Scientist: What is the target, and where does the binder sit?

Colleague: It is a YdhG-like domain-containing protein from Clostridia, possibly just one domain of it. An antibody Fv covers one face of a helix and the neighbouring loops. No binder here has been made or assayed; structures and outcomes are all predictions.

Scientist: The target sequence is: MGAASVPEYVASLNEEQQRHIRAFIGFMNTEFPQLTNKISFSMPMWLVGKKMNEGYVAISAAKNHFSIHFSDEAFLNGLAESLPACKKGKRCINIKYGDEKSLHVVEESISDFLKLYHS

The starting Fv is: VH: QVQLVQSGGEVKKPGASVKVSCKASGYTSKNVFLSWVRQAPGQGLEWMGWIFLQEGTAKYAQKVQGRVSMTIDTHTSTANMELRSLRSDDTAVYYCAKDQYGPSSPSLSPGLDVWGQGTTVTVSS VL: DVVMTQSPLSLPVTLGQPASISCRSSQSLLDDDGNILISWFQQRPGQSPRRLIYKVSNRDSGVPDRFSGSGSGTDFTLKISRVEAEDVGVYYCMQDDHSTDTFGGGTKVEIK

This is the structural model for those sequences.
Amino acid sequence: MGAASVPEYVASLNEEQQRHIRAFIGFMNTEFPQLTNKISFSMPMWLVGKKMNEGYVAISAAKNHFSIHFSDEAFLNGLAESLPACKKGKRCINIKYGDEKSLHVVEESISDFLKLYHS
Amino acid sequence: QVQLVQSGGEVKKPGASVKVSCKASGYTSKNVFLSWVRQAPGQGLEWMGWIFLQEGTAKYAQKVQGRVSMTIDTHTSTANMELRSLRSDDTAVYYCAKDQYGPSSPSLSPGLDVWGQGTTVTVSS
Amino acid sequence: DVVMTQSPLSLPVTLGQPASISCRSSQSLLDDDGNILISWFQQRPGQSPRRLIYKVSNRDSGVPDRFSGSGSGTDFTLKISRVEAEDVGVYYCMQDDHSTDTFGGGTKVEIK
């Protein structure tokens, strides 16, 4: 999967996926305009610093859910405890399309996640 | 622990608006959705929508979409539900109820575990 | 949208006897990830609803063990193993799909 840009990634998705991914991109760009959104590891990624090891949030679409990825494992484990109805991947939380409450919980947590990288 | 205390009953004419308040006390937990549920006389429970208290984002039931607004005043920990263009069939007891996503299982599973005492709204000419 | 249908609408029961309340969804609610929640509520005369059961079968703290919930797919049941006088009231099921809540129509439990 070799999308060269975020618009190309989104264009490769079906209509339902596009709606959810565009909404998340809109949320991130409105709430965190200081972060650079680019393709990394074949998905839209927002870097806190210049490199991935300086923190990131990412989103990827699957057939029946989308995944929001976090670079900090301890943070993700704590978030997953607040969302016992969502499956946790290695570095992501999986949110079924239409699960609006879980998405809001995750979105609200992003500013707490970013605080790990402020000083 | 958590208590939800609602505003007093109201009598309104058709076409008016009503605002019902729900004040939360005894908690500081995050990830709370406050739902509004109404019950017409002799009828069952009808969900009207929820507000996510941390952001003020709301979702409304289709039946009341366009007539309802839900807001939160974080300074006073008070949620408000406003229903506009009232009709006689809006006569009901209106409840707020807590829905929380949290790590302390089993008591924090979502599903309206704490309810307010109810606010009677009567719409009559 | 999901419609939740309760039966019976009225349930007269002799003290000490079991009671069973059924709730059926218009769509399959097979729990593949735990994303769909079924709860049961009791509303005593003149009171706010009180949650008894969450996630199909889990009792809330302080709920007597004579109450139990079960079910899957489209069919869910609340059972009271031995009805007591204090169990009079209306019982509601509710489905929460993490987006909207849908209540059943209610079942009125009365003592014969």

Numbering is sequential along each chain. H: and L: mark the binder's heavy and light chains, and unprefixed residues are the target's. What holds the starting complex together?

Colleague: Heavy-chain aromatics lie against Lys101, His104, Val105 and Glu108 on the helix. H:Asp99, L:Asp96 and L:Asp101 form salt bridges with Lys101, while the light chain also reaches the loop around Ala85.

Scientist: What happens with tryptophan in place of H:Phe52 in CDR-H2 and glutamate in place of L:Asp33 in CDR-L1?

Colleague: That variant ranks far lower. H:Phe52 rests on His104 and Glu108, and L:Asp33 on Lys87, but the variant has no reliable placement, so its contacts are unknown. The larger ring may crowd the helix.

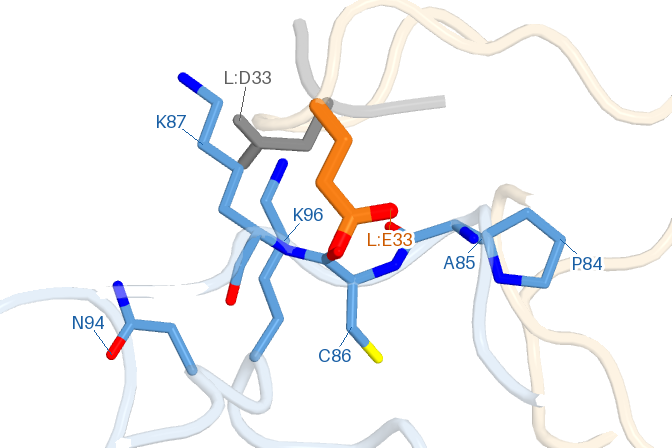
Glutamate in place of L:Asp33 near Lys87 and Lys96, overlaid on the earlier pose, with the old side chain gray, the new orange and target residues blue. Only one of the repeated predictions is pictured each time, with dashes for its possible hydrogen bonds; the discussion ignores those that don't recur across predictions.

Scientist: And glutamate in place of H:Asp99 in CDR-H3, with proline in place of L:Gly34 in CDR-L1?

Colleague: Predicted binding is improved, and this becomes the running best. The longer acid keeps the salt bridge to Lys101. Where glycine has no steady contact, proline lies against Ala85 and Cys86 and may stiffen its own loop.

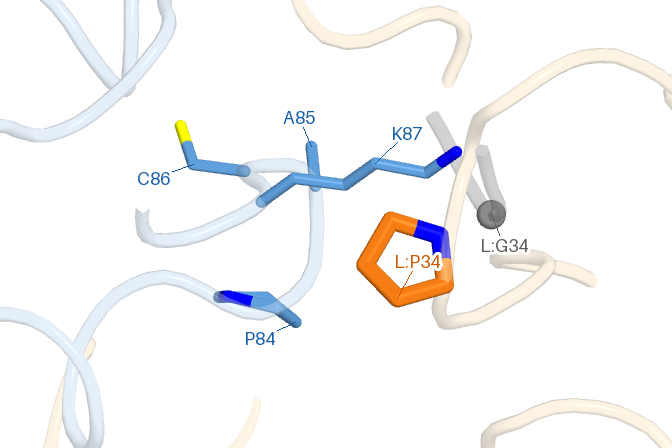
Proline in place of L:Gly34, beside Ala85 and Cys86.

Scientist: What about arginine in place of H:Lys30 in CDR-H1, isoleucine in place of H:Trp50 in CDR-H2, and leucine in place of H:Gly102 in CDR-H3?

Colleague: It is a far poorer predicted binder. Arginine preserves the salt bridge to Asp112, and leucine, like glycine, only grazes Glu81 and Ser82. Tryptophan covers Lys101 and His104, whereas isoleucine hardly reaches Lys101, and H:Phe52 loses Glu108. Losing the broad ring is the likeliest cause.

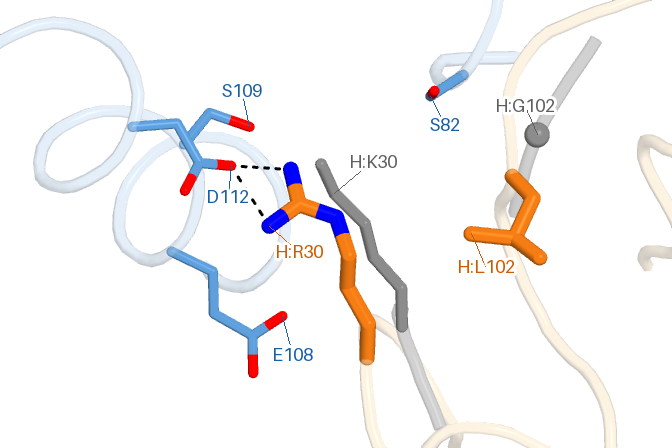
Arginine in place of H:Lys30 and leucine in place of H:Gly102, with Asp112 and Ser82.

Scientist: Take leucine in place of H:Phe33 in CDR-H1, isoleucine in place of H:Phe52, and leucine in place of H:Pro103 in CDR-H3.

Colleague: This ranks far worse, with no dependable pose. The proline only skims Glu81 and Ser82, but the phenylalanines together cover Lys101, His104, Val105 and Glu108. Smaller, branched side chains probably cannot fill that space.

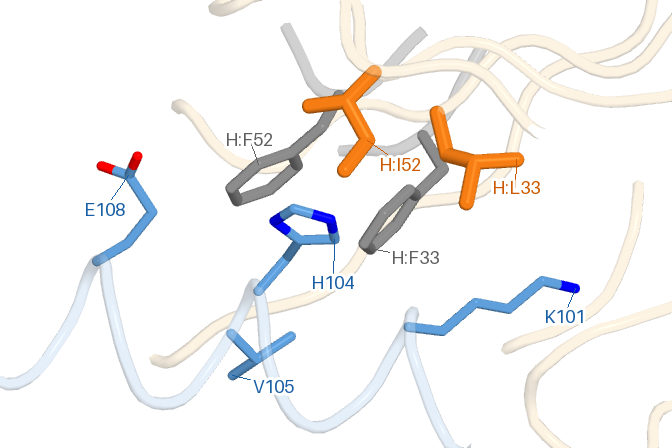
Leucine in place of H:Phe33 and isoleucine in place of H:Phe52, with Lys101, His104, Val105 and Glu108.

Scientist: How about serine in place of H:Thr57 in CDR-H2 and aspartate in place of L:Asn35 in CDR-L1?

Colleague: Predicted binding is essentially unchanged, so the running best stays. Serine, lacking threonine's methyl, largely loses His104. Aspartate gives up asparagine's hydrogen bonds to the Pro84 backbone and leans on Ala85. Those contacts seem negotiable.

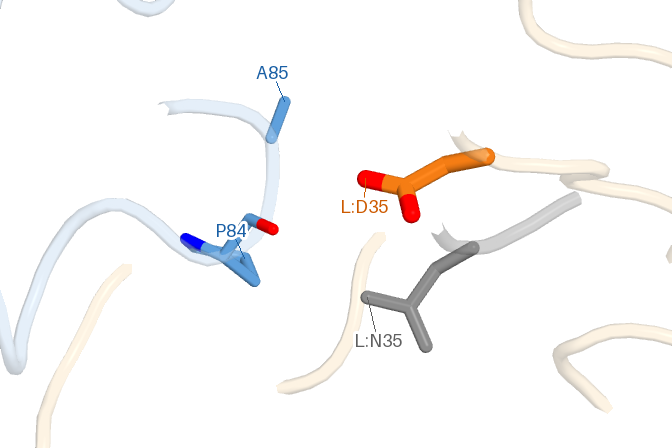
Aspartate in place of L:Asn35 near Pro84 and Ala85, with the old binder overlaid on the new pose.

Scientist: And asparagine in place of H:Lys30, with phenylalanine in place of L:Pro34?

Colleague: The pair is predicted to weaken binding. Neutral asparagine loses the salt bridge to Asp112. Phenylalanine trades Ala85 and Cys86 for His65, Asn94, Ile95 and Lys96, and L:Asn35 no longer rests on Pro84. The lost charge or the shifted loop contacts could be responsible.

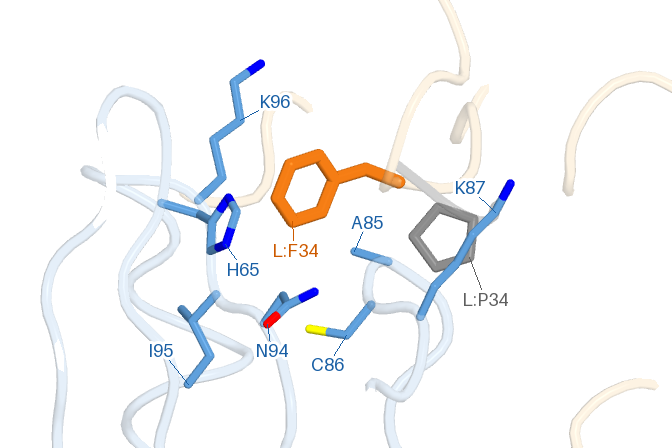
Phenylalanine in place of L:Pro34 with His65, Ala85 and Lys96, the old binder overlaid on the new pose.

Scientist: What of arginine in place of H:Gly102 and threonine in place of H:Ser104, both in CDR-H3, plus tyrosine in place of L:Asp96 in CDR-L3?

Colleague: Predicted binding is greatly reduced. Arginine merely brushes Ser82, and position 104 has no steady contact either way. Tyrosine cannot keep aspartate's salt bridge to Lys101, and H:Tyr101 loses that lysine too. This may matter, as may replacing a flexible glycine.

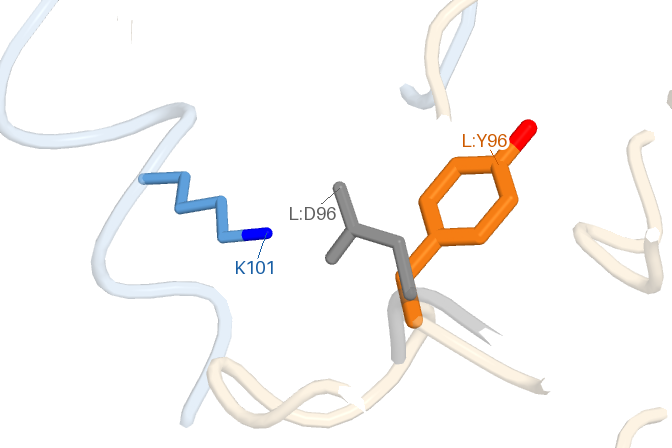
Tyrosine in place of L:Asp96, with Lys101.

Scientist: In CDR-H2, what about alanine in place of H:Gln54 and arginine in place of H:Glu55?

Colleague: The variant ranks higher and becomes the running best. Alanine still touches Glu108. The old glutamate faces Glu108's like charge, whereas arginine forms salt bridges with Glu108 and Glu31 and a hydrogen bond to Ser111. H:Lys30 now pairs with Glu108 too. Turning repulsion into attraction plausibly explains the gain.

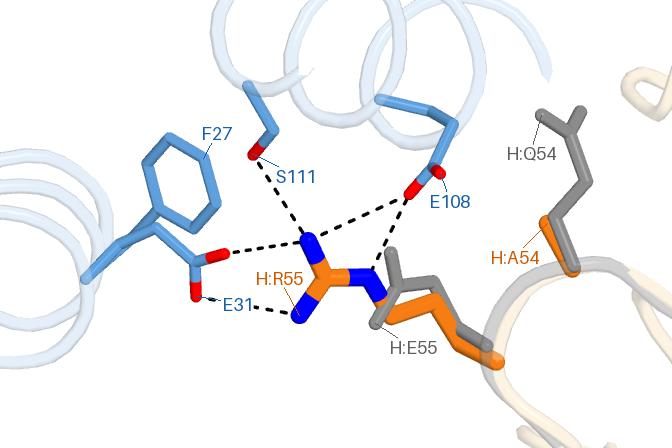
Alanine in place of H:Gln54 and arginine in place of H:Glu55, with Glu31, Glu108 and Ser111.

Scientist: Consider leucine in place of H:Asn31 in CDR-H1, valine in place of H:Leu108 in CDR-H3, and leucine in place of L:His98 in CDR-L3.

Colleague: It is a better predicted binder, and all these edits carry forward. Position 31 moves from Val105 to Glu108. Valine meets Ser82 and Pro84, where leucine has no steady partner. L:Leu98 keeps histidine's contacts with Ala85 and Asp99 and its backbone hydrogen bonds to Glu100 and Lys101, and adds packing against Lys101. Closer nonpolar packing probably helps.

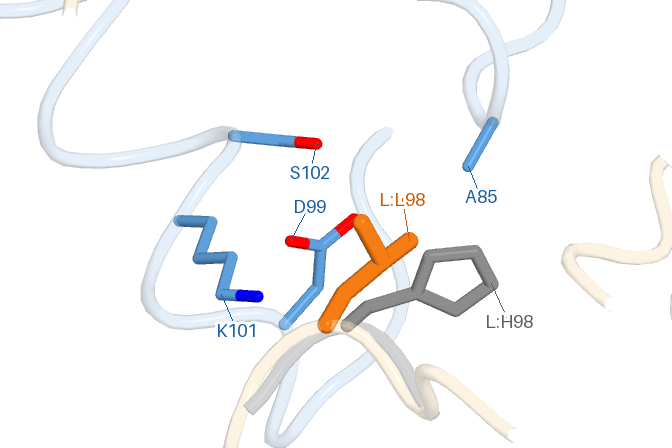
Leucine in place of L:His98, among Ala85, Asp99 and Lys101.

Scientist: And aspartate in place of H:Glu99, with glutamate in place of L:Asp101 in CDR-L3?

Colleague: It ranks about level, leaving the running best in place. Both positions retain their salt bridges to Lys101, so charge seems to matter more than length. That hints that the earlier gain with H:Glu99 owes more to L:Pro34.

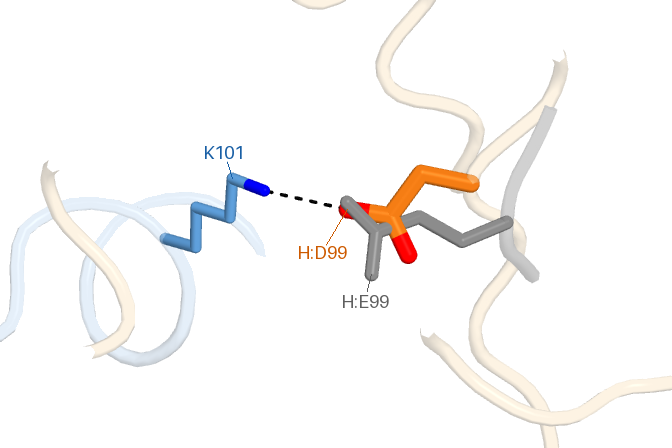
Aspartate in place of H:Glu99, with Lys101.

Scientist: What about lysine in place of H:Ala54, aspartate in place of L:Leu30 in CDR-L1, and histidine in place of L:Leu98?

Colleague: That ranks lower. Lysine touches Glu108, as alanine does, without forming a salt bridge, while H:Lys30 loses its own to Glu108. Histidine gives up leucine's packing on Lys101. Either loss could contribute; light-chain position 30 has no steady contact before or after.

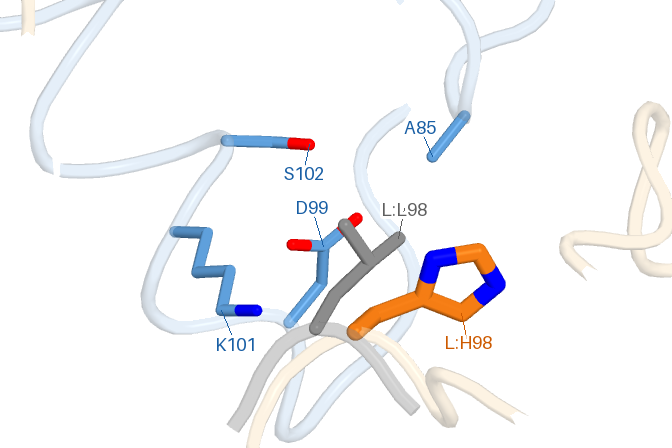
Histidine in place of L:Leu98, with Ala85, Asp99 and Lys101.

Scientist: Suppose tryptophan goes in place of both L:Asp33 and L:Asp96.

Colleague: Predicted binding barely moves, and neither edit is kept. Their respective salt bridges to Lys96 and Lys101 disappear. L:Trp33 spreads over His65, Ala85 to Lys87 and Asn94 to Lys96, L:Trp96 meets Pro84, and L:Asp97 takes up Lys96. New contacts may offset the losses, so L:Asp96 is not indispensable.

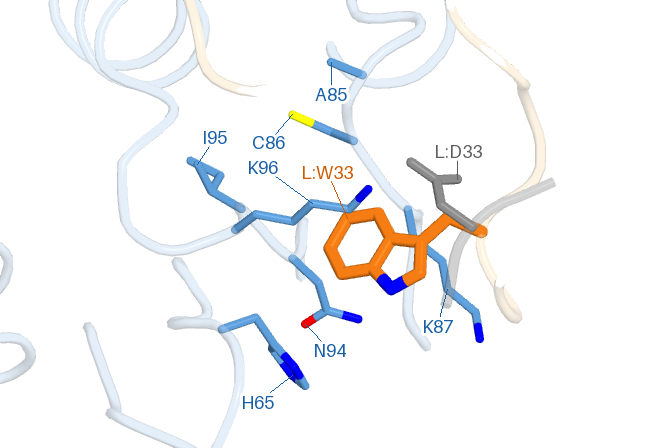
Tryptophan in place of L:Asp33 with His65, Lys87 and Lys96, the old binder overlaid on the new pose.

Scientist: How about glutamine in place of H:Trp50, asparagine in place of H:Ala54, and tyrosine in place of L:Leu98?

Colleague: Together they are predicted to weaken binding sharply. Glutamine keeps Lys101 but loses His104, and asparagine scarcely reaches Glu108. Tyrosine hydrogen-bonds to Lys96 but lacks leucine's backbone bonds to Glu100 and Lys101. Again a steep drop accompanies removing H:Trp50, though never as a lone edit.

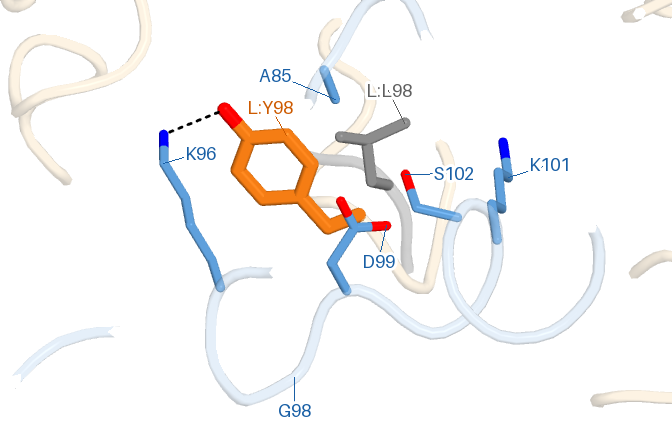
Tyrosine in place of L:Leu98, with Lys96, Asp99 and Lys101.

Scientist: And asparagine in place of H:Leu31, with glutamate in place of L:Asp33?

Colleague: The ranking is much the same, so the running best stands. Asparagine loosens leucine's contact with Glu108, and glutamate drops the Lys96 salt bridge and just grazes Lys87. Both positions look tolerant, which points to H:Trp52 as the likelier problem in the first variant.

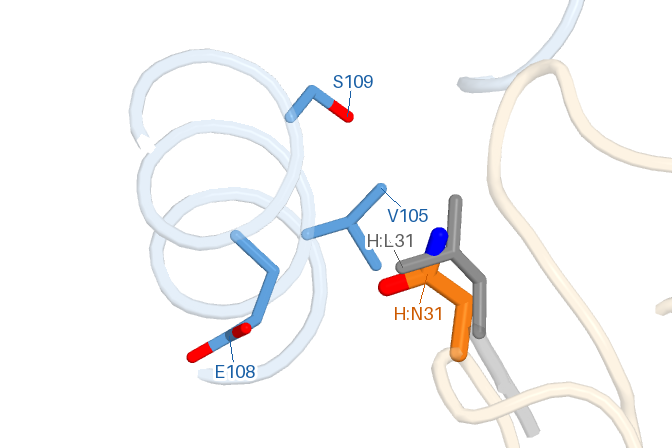
Asparagine in place of H:Leu31, near Val105, Glu108 and Ser109.

Scientist: In CDR-H3, what about asparagine in place of H:Tyr101 and threonine in place of H:Pro110?

Colleague: It ranks worse. Tyrosine spans Pro84 and Val105, while asparagine reaches only Val105. Threonine keeps proline's contact with Pro84, but H:Val108 loses Ser82. A smaller side chain and a looser loop may both cost packing.

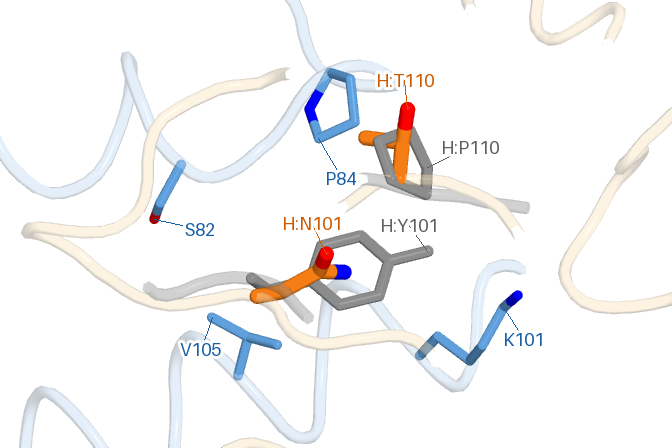
Asparagine in place of H:Tyr101 and threonine in place of H:Pro110, with Pro84 and Val105.

Scientist: Which design is best overall?

Colleague: The one carrying H:Leu31, H:Ala54, H:Arg55, H:Glu99, H:Val108, L:Pro34 and L:Leu98. It ranks far higher than the start, with a confidently predicted interface.

Its sequences are: VH: QVQLVQSGGEVKKPGASVKVSCKASGYTSKLVFLSWVRQAPGQGLEWMGWIFLARGTAKYAQKVQGRVSMTIDTHTSTANMELRSLRSDDTAVYYCAKEQYGPSSPSVSPGLDVWGQGTTVTVSS VL: DVVMTQSPLSLPVTLGQPASISCRSSQSLLDDDPNILISWFQQRPGQSPRRLIYKVSNRDSGVPDRFSGSGSGTDFTLKISRVEAEDVGVYYCMQDDLSTDTFGGGTKVEIK

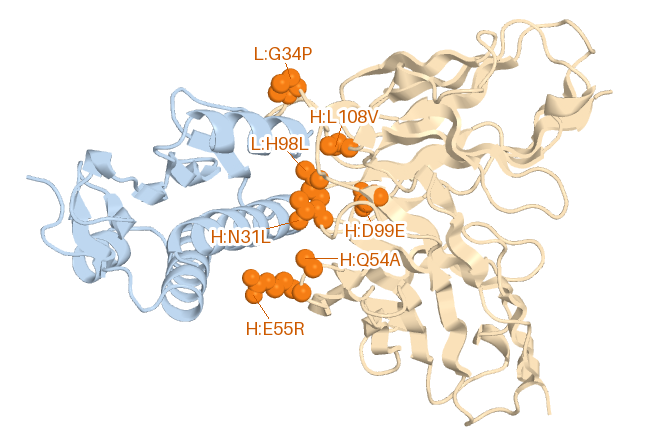
The final complex, target pale blue and binder pale orange, with side chains that differ from the start as orange spheres.

Scientist: So what does this target want from a binder?

Colleague: With the caution that edits come in groups, the predictions favor an aromatic core of H:Phe33, H:Trp50 and H:Phe52 on the helix, with H:Tyr101 spanning Pro84 and Val105. They favor acids of either length at heavy 99 and light 101 for Lys101, and positive charge at heavy 30 and 55 for Glu31, Glu108 and Asp112. Compact nonpolar residues suit the edges: L:Pro34 and H:Val108 along Ser82 to Lys87, and L:Leu98 against Lys101, with its backbone hydrogen bonds intact. They disfavor shrinking the core aromatics, enlarging H:Phe52, bulk at heavy 102, and an acid at heavy 55 facing Glu108.